The target was a DUF1971 domain-containing protein from Pseudomonadota.

Target sequence: MSSPQPPDRFYKATPVFDEHTLPDKLRNAHQTKAGTWGVIRVLEGRLRYVIEETQAETVLTPEHPGLVLPGQLHHVEPLGAMRMQVEFYDHPPALDDEA

Starting antibody Fv, its heavy (HC) and light (LC) chains each numbered sequentially: VH: EVQLVESGGGLVQPGRSLKLSCLASGSTFRLLSLKWIRQAPGKGLEWVASISSYDGYTYYADTVKGRFTISRDNARNTLYLQMTSLRSEDTALYYCAADKLSITGRVSDFWGPGTVVTVSS VL: EIVLTQSPTTMAASPGEKVTLNCLASSSVRFITWYQQKSGASPKLWIYGTGRLASGVPNRFSGSGSGTSYSLAISSMEAEDVATYYCLHPSQDFRFTFGAGTKLELK

Backbone model:
Amino acid sequence: MSSPQPPDRFYKATPVFDEHTLPDKLRNAHQTKAGTWGVIRVLEGRLRYVIEETQAETVLTPEHPGLVLPGQLHHVEPLGAMRMQVEFYDHPPALDDEA
Amino acid sequence: EVQLVESGGGLVQPGRSLKLSCLASGSTFRLLSLKWIRQAPGKGLEWVASISSYDGYTYYADTVKGRFTISRDNARNTLYLQMTSLRSEDTALYYCAADKLSITGRVSDFWGPGTVVTVSS
Amino acid sequence: EIVLTQSPTTMAASPGEKVTLNCLASSSVRFITWYQQKSGASPKLWIYGTGRLASGVPNRFSGSGSGTSYSLAISSMEAEDVATYYCLHPSQDFRFTFGAGTKLELK
């Protein structure tokens, strides 16, 4: 049995993907379920992250993860060799003021 | 804060060429996706061309395809627009613009003040 | 391909009035973006994803719509809202189409 998690931890994660194993679904416009935030973690390399609402983009790295808002259409694109994983949260990840 | 400054505008005759530059500062340049947007005197906004971050894929409005070339020099933090076969309808204020997507998922944009291109005989 | 028709071309409103600016697409679109441009200034991103307010945009602004019919609304007009507002369609093919703009004035 897994240990209980604090409220602000992810409840699920994908396998680790590389530039060859990244599913086509993630390379094309998609979104999380209602009430689900994602965090895109880059473990190695670089990953382009595109918001479909504007075609705005950024490059994700091990130092700069990507936040996926519930219901926001997006996709990702490998920029060469990379490894990545998506974490899923049922609450806003670490972005709430808790002070 | 991203800062953008356009230059290279001027008065040119139809059929001639002109190269615009946009110098960027305040952010890591190769991470920016960039656009040229123009505004004819007394008219609305018109998208001209875009270039993606890093790999530099280019996209063009049909009205300029084949005549204009967007490019970037990441070492010099500069975006370019090479314009050829200029026409009077290319007369406009040309803006350089950048989109930035924060790690919190918010989109911001940044625009330069623009550079004026006048195509007239 | 996609043509955006903004109406009215010009609108005047008194302080405190509700304002609605319309953007009609020639065929169904996924999202509409709105830009605000004050006289003599560069445009600013105002609303994206149809209804998401850009950073620093007051909560009196809202965006809505679906299919071909979209709008920007101001619940209570303020003097600082005087500007030209442009709608924009960002296509999946990385093409961008602007409407002709609506000039909002203070009555």
């Amino acid at each position: 049995m897994s240990s209980p998690q604090p409220p602000d931890r992810f409840y699920k994660a994908t396998p680790v993907f590389d530039e060859h194993t990244l599913p086509d679904k993630l390379r094309n416009a998609h979104q999380t379920k209602a009430g689900t935030w994602g965090v895109i973690r880059v473990l190695e390399g670089r990953l382009r992250y595109v918001i479909e609402e504007t075609q705005a983009e950024t490059v994700l790295t091990p130092e700069h993860p990507g936040l996926v808002l519930p219901g926001q259409l997006h996709h990702v694109e490998p920029l060469g060799a990379m490894r990545m994983q998506v974490e899923f949260y049922d609450h806003p990840p670490a972005l709430d003021d808790e002070a | 804060e991203v800062q953008l400054v356009e230059s290279g505008g001027g008065l040119v005759q139809p059929g001639r060429s002109l190269k615009l530059s946009c110098l960027a500062s305040g952010s890591t340049f190769r991470l920016l996706s960039l656009k040229w947007i123009r505004q004819a005197p007394g008219k609305g906004l018109e998208w001209v061309a875009s270039i993606s971050s890093y790999d530099g894929y280019t996209y063009y409005a049909d009205t300029v395809k084949g005549r204009f070339t967007i490019s970037r020099d990441n070492a010099r933090n500069t975006l370019y627009l090479q314009m050829t076969s200029l026409r009077s309808e290319d007369t406009a204020l040309y803006y350089c613009a950048a989109d930035k997507l924060s790690i919190t998922g918010r989109v911001s944009d940044f625009w330069g003040p623009g550079t004026v291109v006048t195509v007239s005989s | 391909e996609i043509v955006l028709t903004q109406s009215p071309t010009t609108m005047a409103a008194s302080p405190g009035e509700k304002v609605t600016l319309n953007c009609l697409a020639s065929s169904s679109v996924r999202f509409i973006t709105w830009y605000q441009q004050k006289s003599g200034a560069s445009p600013k991103l105002w609303i994206y994803g149809t209804g998401r307010l850009a950073s620093g945009v007051p909560n009196r602004f809202s965006g809505s719509g679906s299919g071909t019919s979209y709008s920007l609304a101001i619940s209570s007009m303020e003097a600082e809202d005087v500007a030209t507002y442009y709608c924009l369609h960002p296509s999946q093919d990385f093409r961008f189409t602007f409407g002709a703009g609506t000039k909002l004035e203070l009555k």

All structures and effects on binding described here were computed from models of the interface, and none was measured.

What HC I103L/G105S with LC R30F did in the first trial was reduce predicted binding sharply. In the starting design, LC Arg30 had lain against target Glu52 and formed a salt bridge with it, while HC Ile103 and Gly105 only grazed the surface around target Leu67. The variant could not be placed reliably on the target. Phenylalanine cannot replace a charge pair, which suggested one cause, but the three substitutions were not separated. The starting design remained the parent.

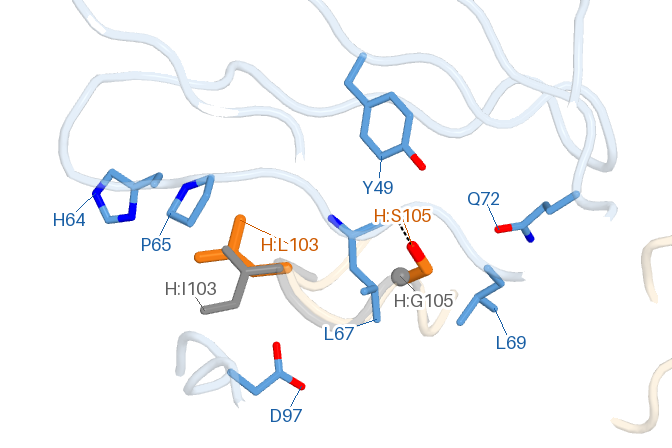
HC I103L/G105S near target His64, Pro65, Leu67, Leu69 and Gln72, with old side chains in gray, new ones in orange and target residues in blue. The close-ups each come from a single predicted structure, whose polar contacts are dashed; a bond that most other predictions lack is treated as absent in the text.

With HC Y54M/D99I and LC Q92R, the binder was predicted to hold the target more firmly. HC Tyr54 had hydrogen-bonded to target Arg46 and rested on Arg46 and Leu79; methionine instead met target Val59, a suitably nonpolar partner. HC Ile99 touched target Ala56 more lightly than the aspartate had, and LC position 92 still only brushed target Gln55. Elsewhere, HC Leu31 gained a backbone hydrogen bond to target Thr58, HC Asp55 a salt bridge to target Arg46, and LC Pro90 contact with target Gln55. Removing an acid and adding a base may also have suited this glutamate-rich site. All three substitutions entered the parent, their individual shares unknown.

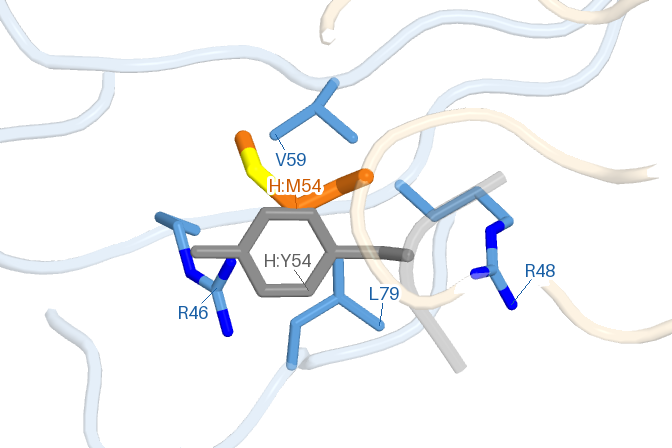
HC Y54M with target Arg46, Arg48, Val59 and Leu79.

In the next trial, HC I103T/S108D was predicted to strengthen binding. In the parent, HC Ile103 sat against target Leu95 and Asp97, its backbone hydrogen-bonded to the latter. Threonine instead bonded to the backbone of target Asp96, so a small polar residue in CDR-H3 may have suited the acidic tail. HC Asp108, like the serine, made no lasting contact, though its contribution could not be excluded. Both were kept, despite HC Ser33 losing its packing against target Glu57.

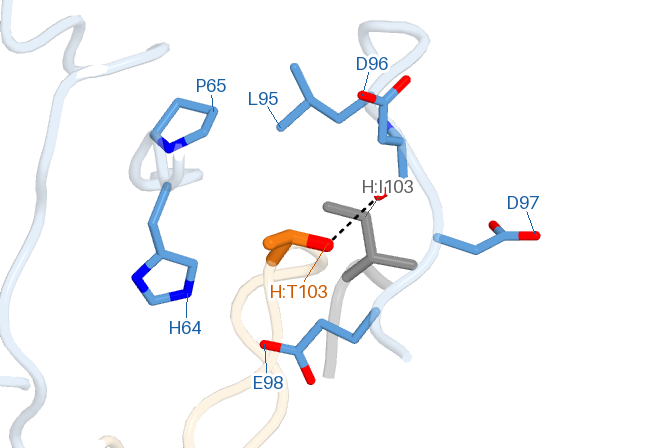
HC I103T with target His64, Pro65 and Leu95 through Glu98.

The computed effect of HC S102G was essentially null. Neither residue at this CDR-H3 position engaged the target steadily. HC Ser33 and LC Phe94 gained contact with target Glu57 to no evident benefit, and the parent stayed as it was.

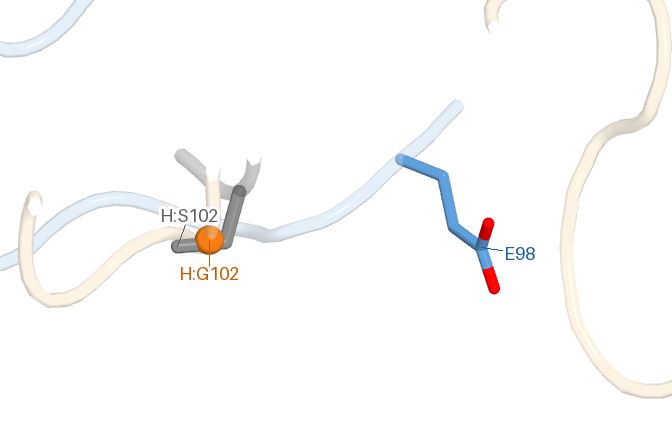
HC S102G with target Glu98.

HC S33L was then made in CDR-H1, and the predicted outcome was a decline. Serine had only skimmed target Glu57, whereas leucine pressed against target Gln55 and Glu57. Other contacts appeared too, including a salt bridge from HC Arg106 to target Asp97. However, HC Leu31 lost its hold on target Thr58 and His64, and HC Asp55 its bridge to target Arg46. The extra bulk seemed to disturb more valuable neighbors, and serine was retained.

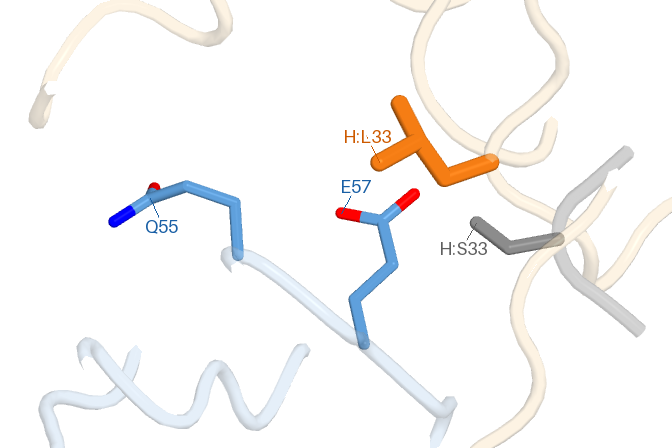
HC S33L with target Gln55 and Glu57.

What LC G49N did was weaken modelled binding greatly. The asparagine in CDR-L2 lay against target Glu53, which glycine had hardly reached, but LC Arg52 stopped packing there and HC Leu31 lost its backbone bond to target Thr58. The bridge from HC Arg106 to target Asp97 reappeared without compensating. Glycine probably left room for Glu53 to meet its arginine partner, and it stayed in the parent.

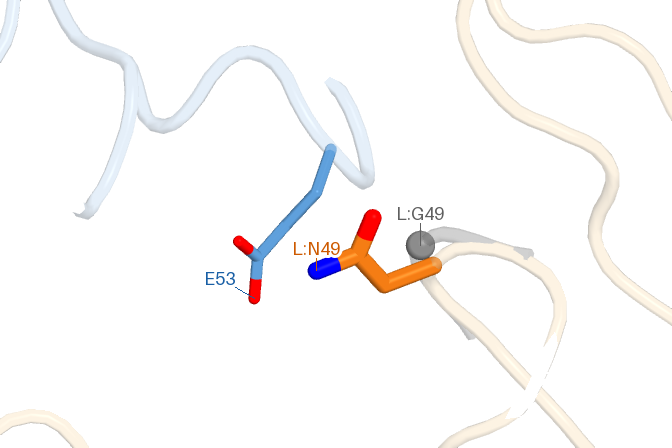
LC G49N with target Glu53.

With HC S52D/G105L and LC F96L, the binder was expected to hold the target far less firmly, and no dependable arrangement of the complex emerged. HC Ser52 had sat at the edge of target Arg48 and Glu57, HC Gly105 near target Leu67, Leu69 and Gln72, and LC Phe96 against target Gln55. Repulsion from Glu57, crowding at the former glycine or loss of the aromatic face could each have contributed. The set was discarded.

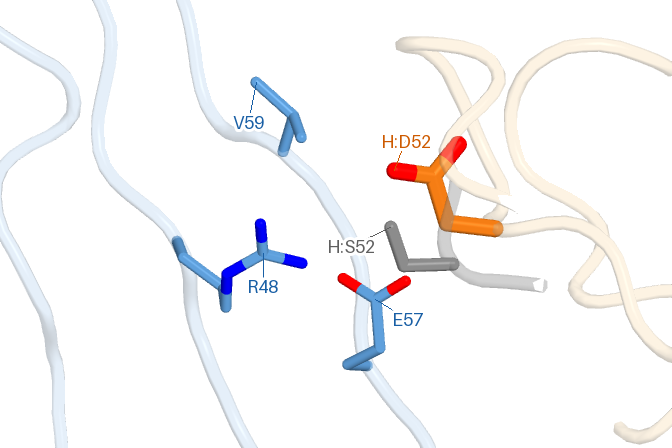
HC S52D with target Arg48, Glu57 and Val59.

On its own, HC L31Y was predicted to strengthen binding. Tyrosine preserved the leucine's backbone hydrogen bond to target Thr58 and its contact with His64, while adding a hydrogen bond to target Thr61 and packing against Thr61 and Ala99. HC Ser33 also settled against target Glu57, and HC Ser53 against target Thr58. A ring tipped with a hydroxyl appeared to match this partly polar patch, and the variant became the parent.

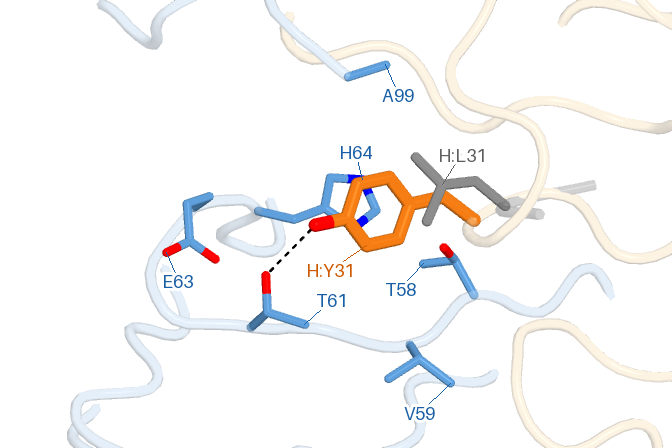
HC L31Y with target Thr58, Thr61, His64 and Ala99.

The computed effect of HC S52G/S53R with LC F31M was strongly unfavorable. HC Ser53 in CDR-H2 had hydrogen-bonded to target Glu57 and the backbone of Val59. Arginine bonded to the target's Glu57 backbone and Thr58, and reached the backbone of Glu98 and Ala99, while HC position 52 remained marginal. The binder shifted, and HC Tyr31 exchanged its bonds to target Thr58 and Thr61 for one to Asp96. LC Met31 also lacked the phenylalanine's contact with target Leu73. New bonds to the tail apparently could not replace the original fit, and nothing was carried forward.

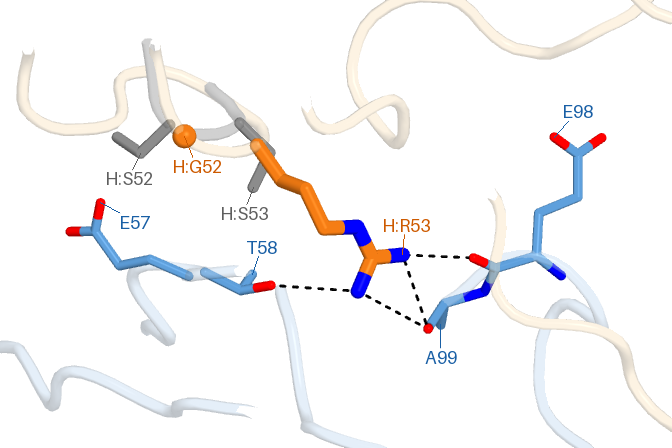
HC S52G/S53R with target Glu57, Thr58, Glu98 and Ala99, the parent overlaid on the variant's pose.

HC D55E/S102T and LC T33D were introduced together, and predicted binding declined. HC Thr102 gained a hydrogen bond to target Asp97, and LC Asp33 one to target Thr54, where the earlier residues had made little or no contact. But HC Asp55, by now paired with target Arg48, gave way to a glutamate with no steady partner, suggesting that length mattered as well as charge. HC Tyr31 also lost its bonds to target Thr58 and Thr61 and its packing against His64. The parent was retained.

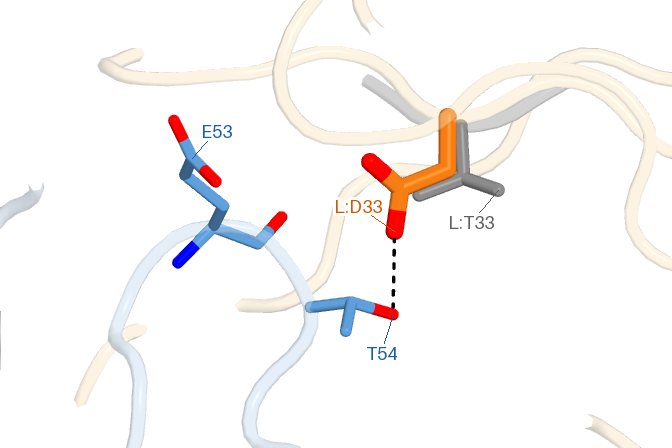
LC T33D with target Glu53 and Thr54.

What HC Y31S/S52Y with LC S91L did was cut predicted binding steeply. HC Ser31 merely brushed target Glu57, reproducing none of the tyrosine's network. HC Tyr52 leaned on target Arg48, and LC position 91 stayed peripheral to target Gln55. The binder moved, and HC Ser53 lost a backbone bond to target Glu57 and its contacts with Thr58 and Val59. Losing the ring at HC 31 was a plausible cause, although added bulk at HC 52 could have contributed. These substitutions were dropped.

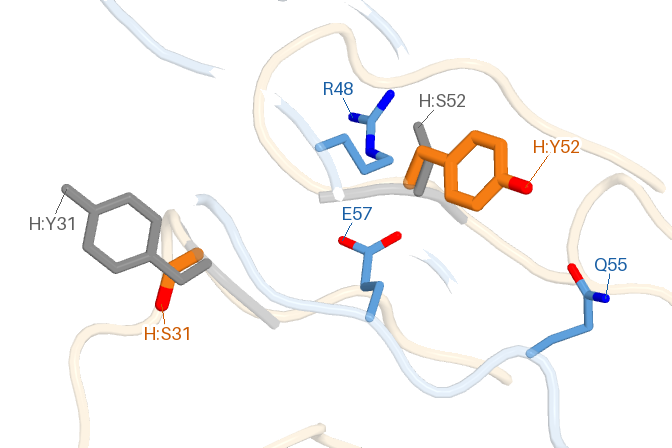
HC Y31S/S52Y with target Arg48, Gln55 and Glu57, the parent overlaid on the variant's pose.

With LC F31L, the modelled binder held the target less firmly. The CDR-L1 phenylalanine had spanned target Glu52, Glu53 and Leu73, whereas leucine reached only Glu53. A new salt bridge between LC Arg92 and target Glu52 did not make up the difference. The breadth of the ring seemed to matter, and phenylalanine stayed.

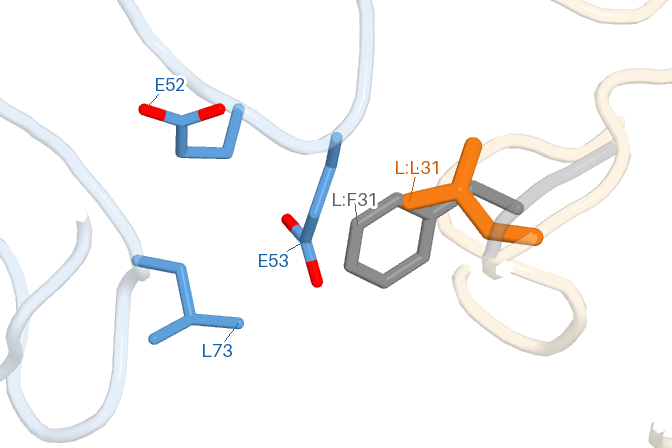
LC F31L with target Glu52, Glu53 and Leu73.

In another trial, HC I99G with LC G49F/R92H was predicted to weaken binding severely, leaving no trustworthy model of the new contacts. In the parent, HC Ile99 rested on target Ala56, while LC Gly49 and Arg92 only approached target Glu53 and Gln55, respectively. Crowding at LC 49 would agree with the asparagine result, but the other substitutions could not be cleared. None was kept.

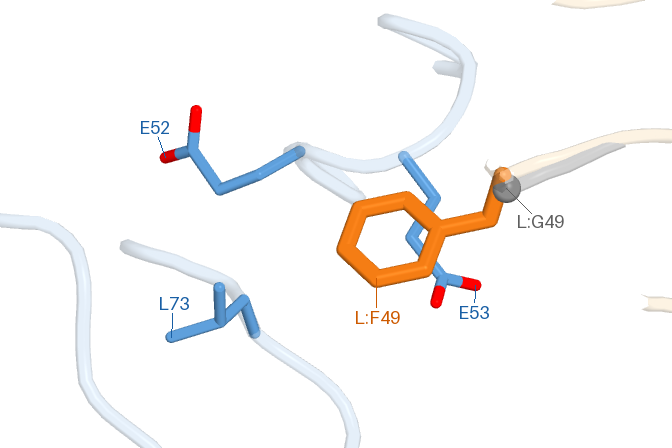
LC G49F with target Glu52, Glu53 and Leu73, the variant overlaid on the parent's pose.

The predicted effect of HC S102G with LC P90A/R95T was about neutral. Alanine in CDR-L3 met target Thr54 and Gln55 as proline had, and the other two positions had no stable target contact before or after. HC Leu101 and Val107 gained some packing and HC Ser33 lost some. The parent was unchanged.

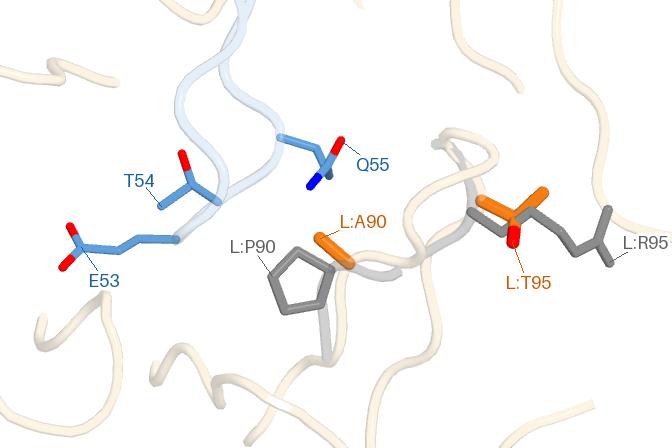
LC P90A/R95T with target Glu53, Thr54 and Gln55.

HC T28N/S53K was made, and the computed outcome was a large decline. HC Thr28 had lain against target Ala99 and bonded to its backbone, but asparagine scarcely reached it. HC Lys53 gave up the serine's network along target Glu57 to Val59, only grazing Val59, and HC Tyr31 lost its bond to target Thr61. As with arginine, a long side chain seemed ill suited to HC 53, although neither was tested alone. The pair was rejected.

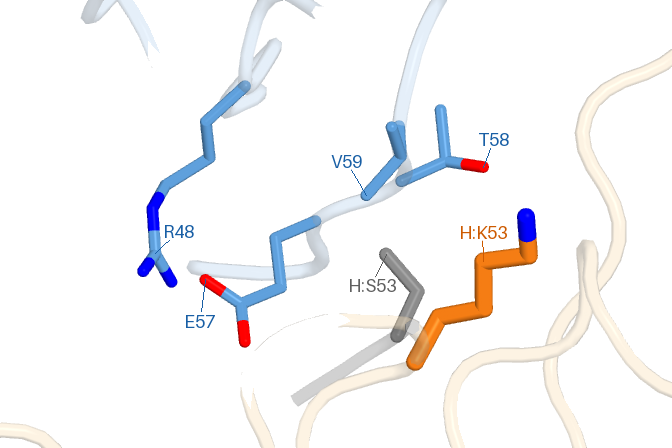
HC S53K with target Arg48, Glu57, Thr58 and Val59.

The best design carried HC L31Y/Y54M/D99I/I103T/S108D and LC Q92R. It had a confidently modelled interface and was predicted to bind far better than the start.

Its sequence: VH: EVQLVESGGGLVQPGRSLKLSCLASGSTFRYLSLKWIRQAPGKGLEWVASISSMDGYTYYADTVKGRFTISRDNARNTLYLQMTSLRSEDTALYYCAAIKLSTTGRVDDFWGPGTVVTVSS VL: EIVLTQSPTTMAASPGEKVTLNCLASSSVRFITWYQQKSGASPKLWIYGTGRLASGVPNRFSGSGSGTSYSLAISSMEAEDVATYYCLHPSRDFRFTFGAGTKLELK

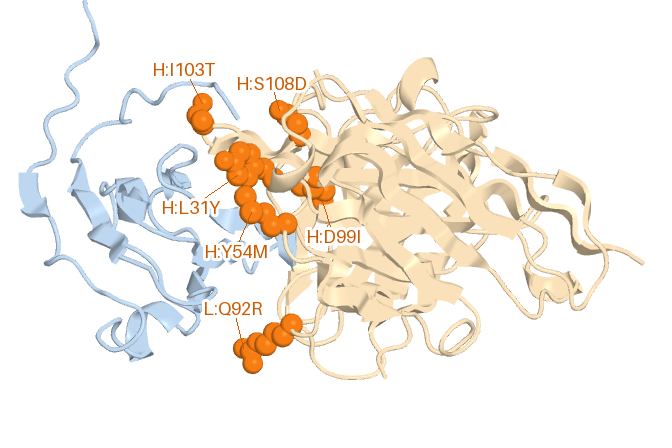
The final complex, with the target in pale blue, the binder in pale orange and side chains changed from the start as orange spheres.

The predictions favored a binder that followed the target closely from Glu52 to Thr61. Single substitutions gave the clearest preferences: tyrosine at HC 31 for target Thr58, Thr61 and His64; phenylalanine at LC 31 across target Glu52, Glu53 and Leu73; and small residues at HC 33 and LC 49.

Combined trials and modelled contacts suggested a small hydrogen-bonding residue at HC 53 for target Glu57, and threonine at HC 103 for the acidic tail. They also supported charge pairs from HC Asp55 to target Arg48, LC Arg30 to target Glu52 and LC Arg52 to target Glu53. Nonpolar packing came from HC Met54 on target Val59, HC Ile99 and Leu101 around target Ala56, and LC Phe94 and Phe96 on target Gln55. HC 102, LC 90 and LC 95 tolerated the glycine, alanine and threonine tried there, respectively.

The models disfavored bulk at HC 33 or LC 49, long basic side chains at HC 53, and loss of the ring at either chain's position 31. Added contacts, even salt bridges, did not improve predicted binding when the bonds from HC 31 to target Thr58 or Thr61 were lost in exchange.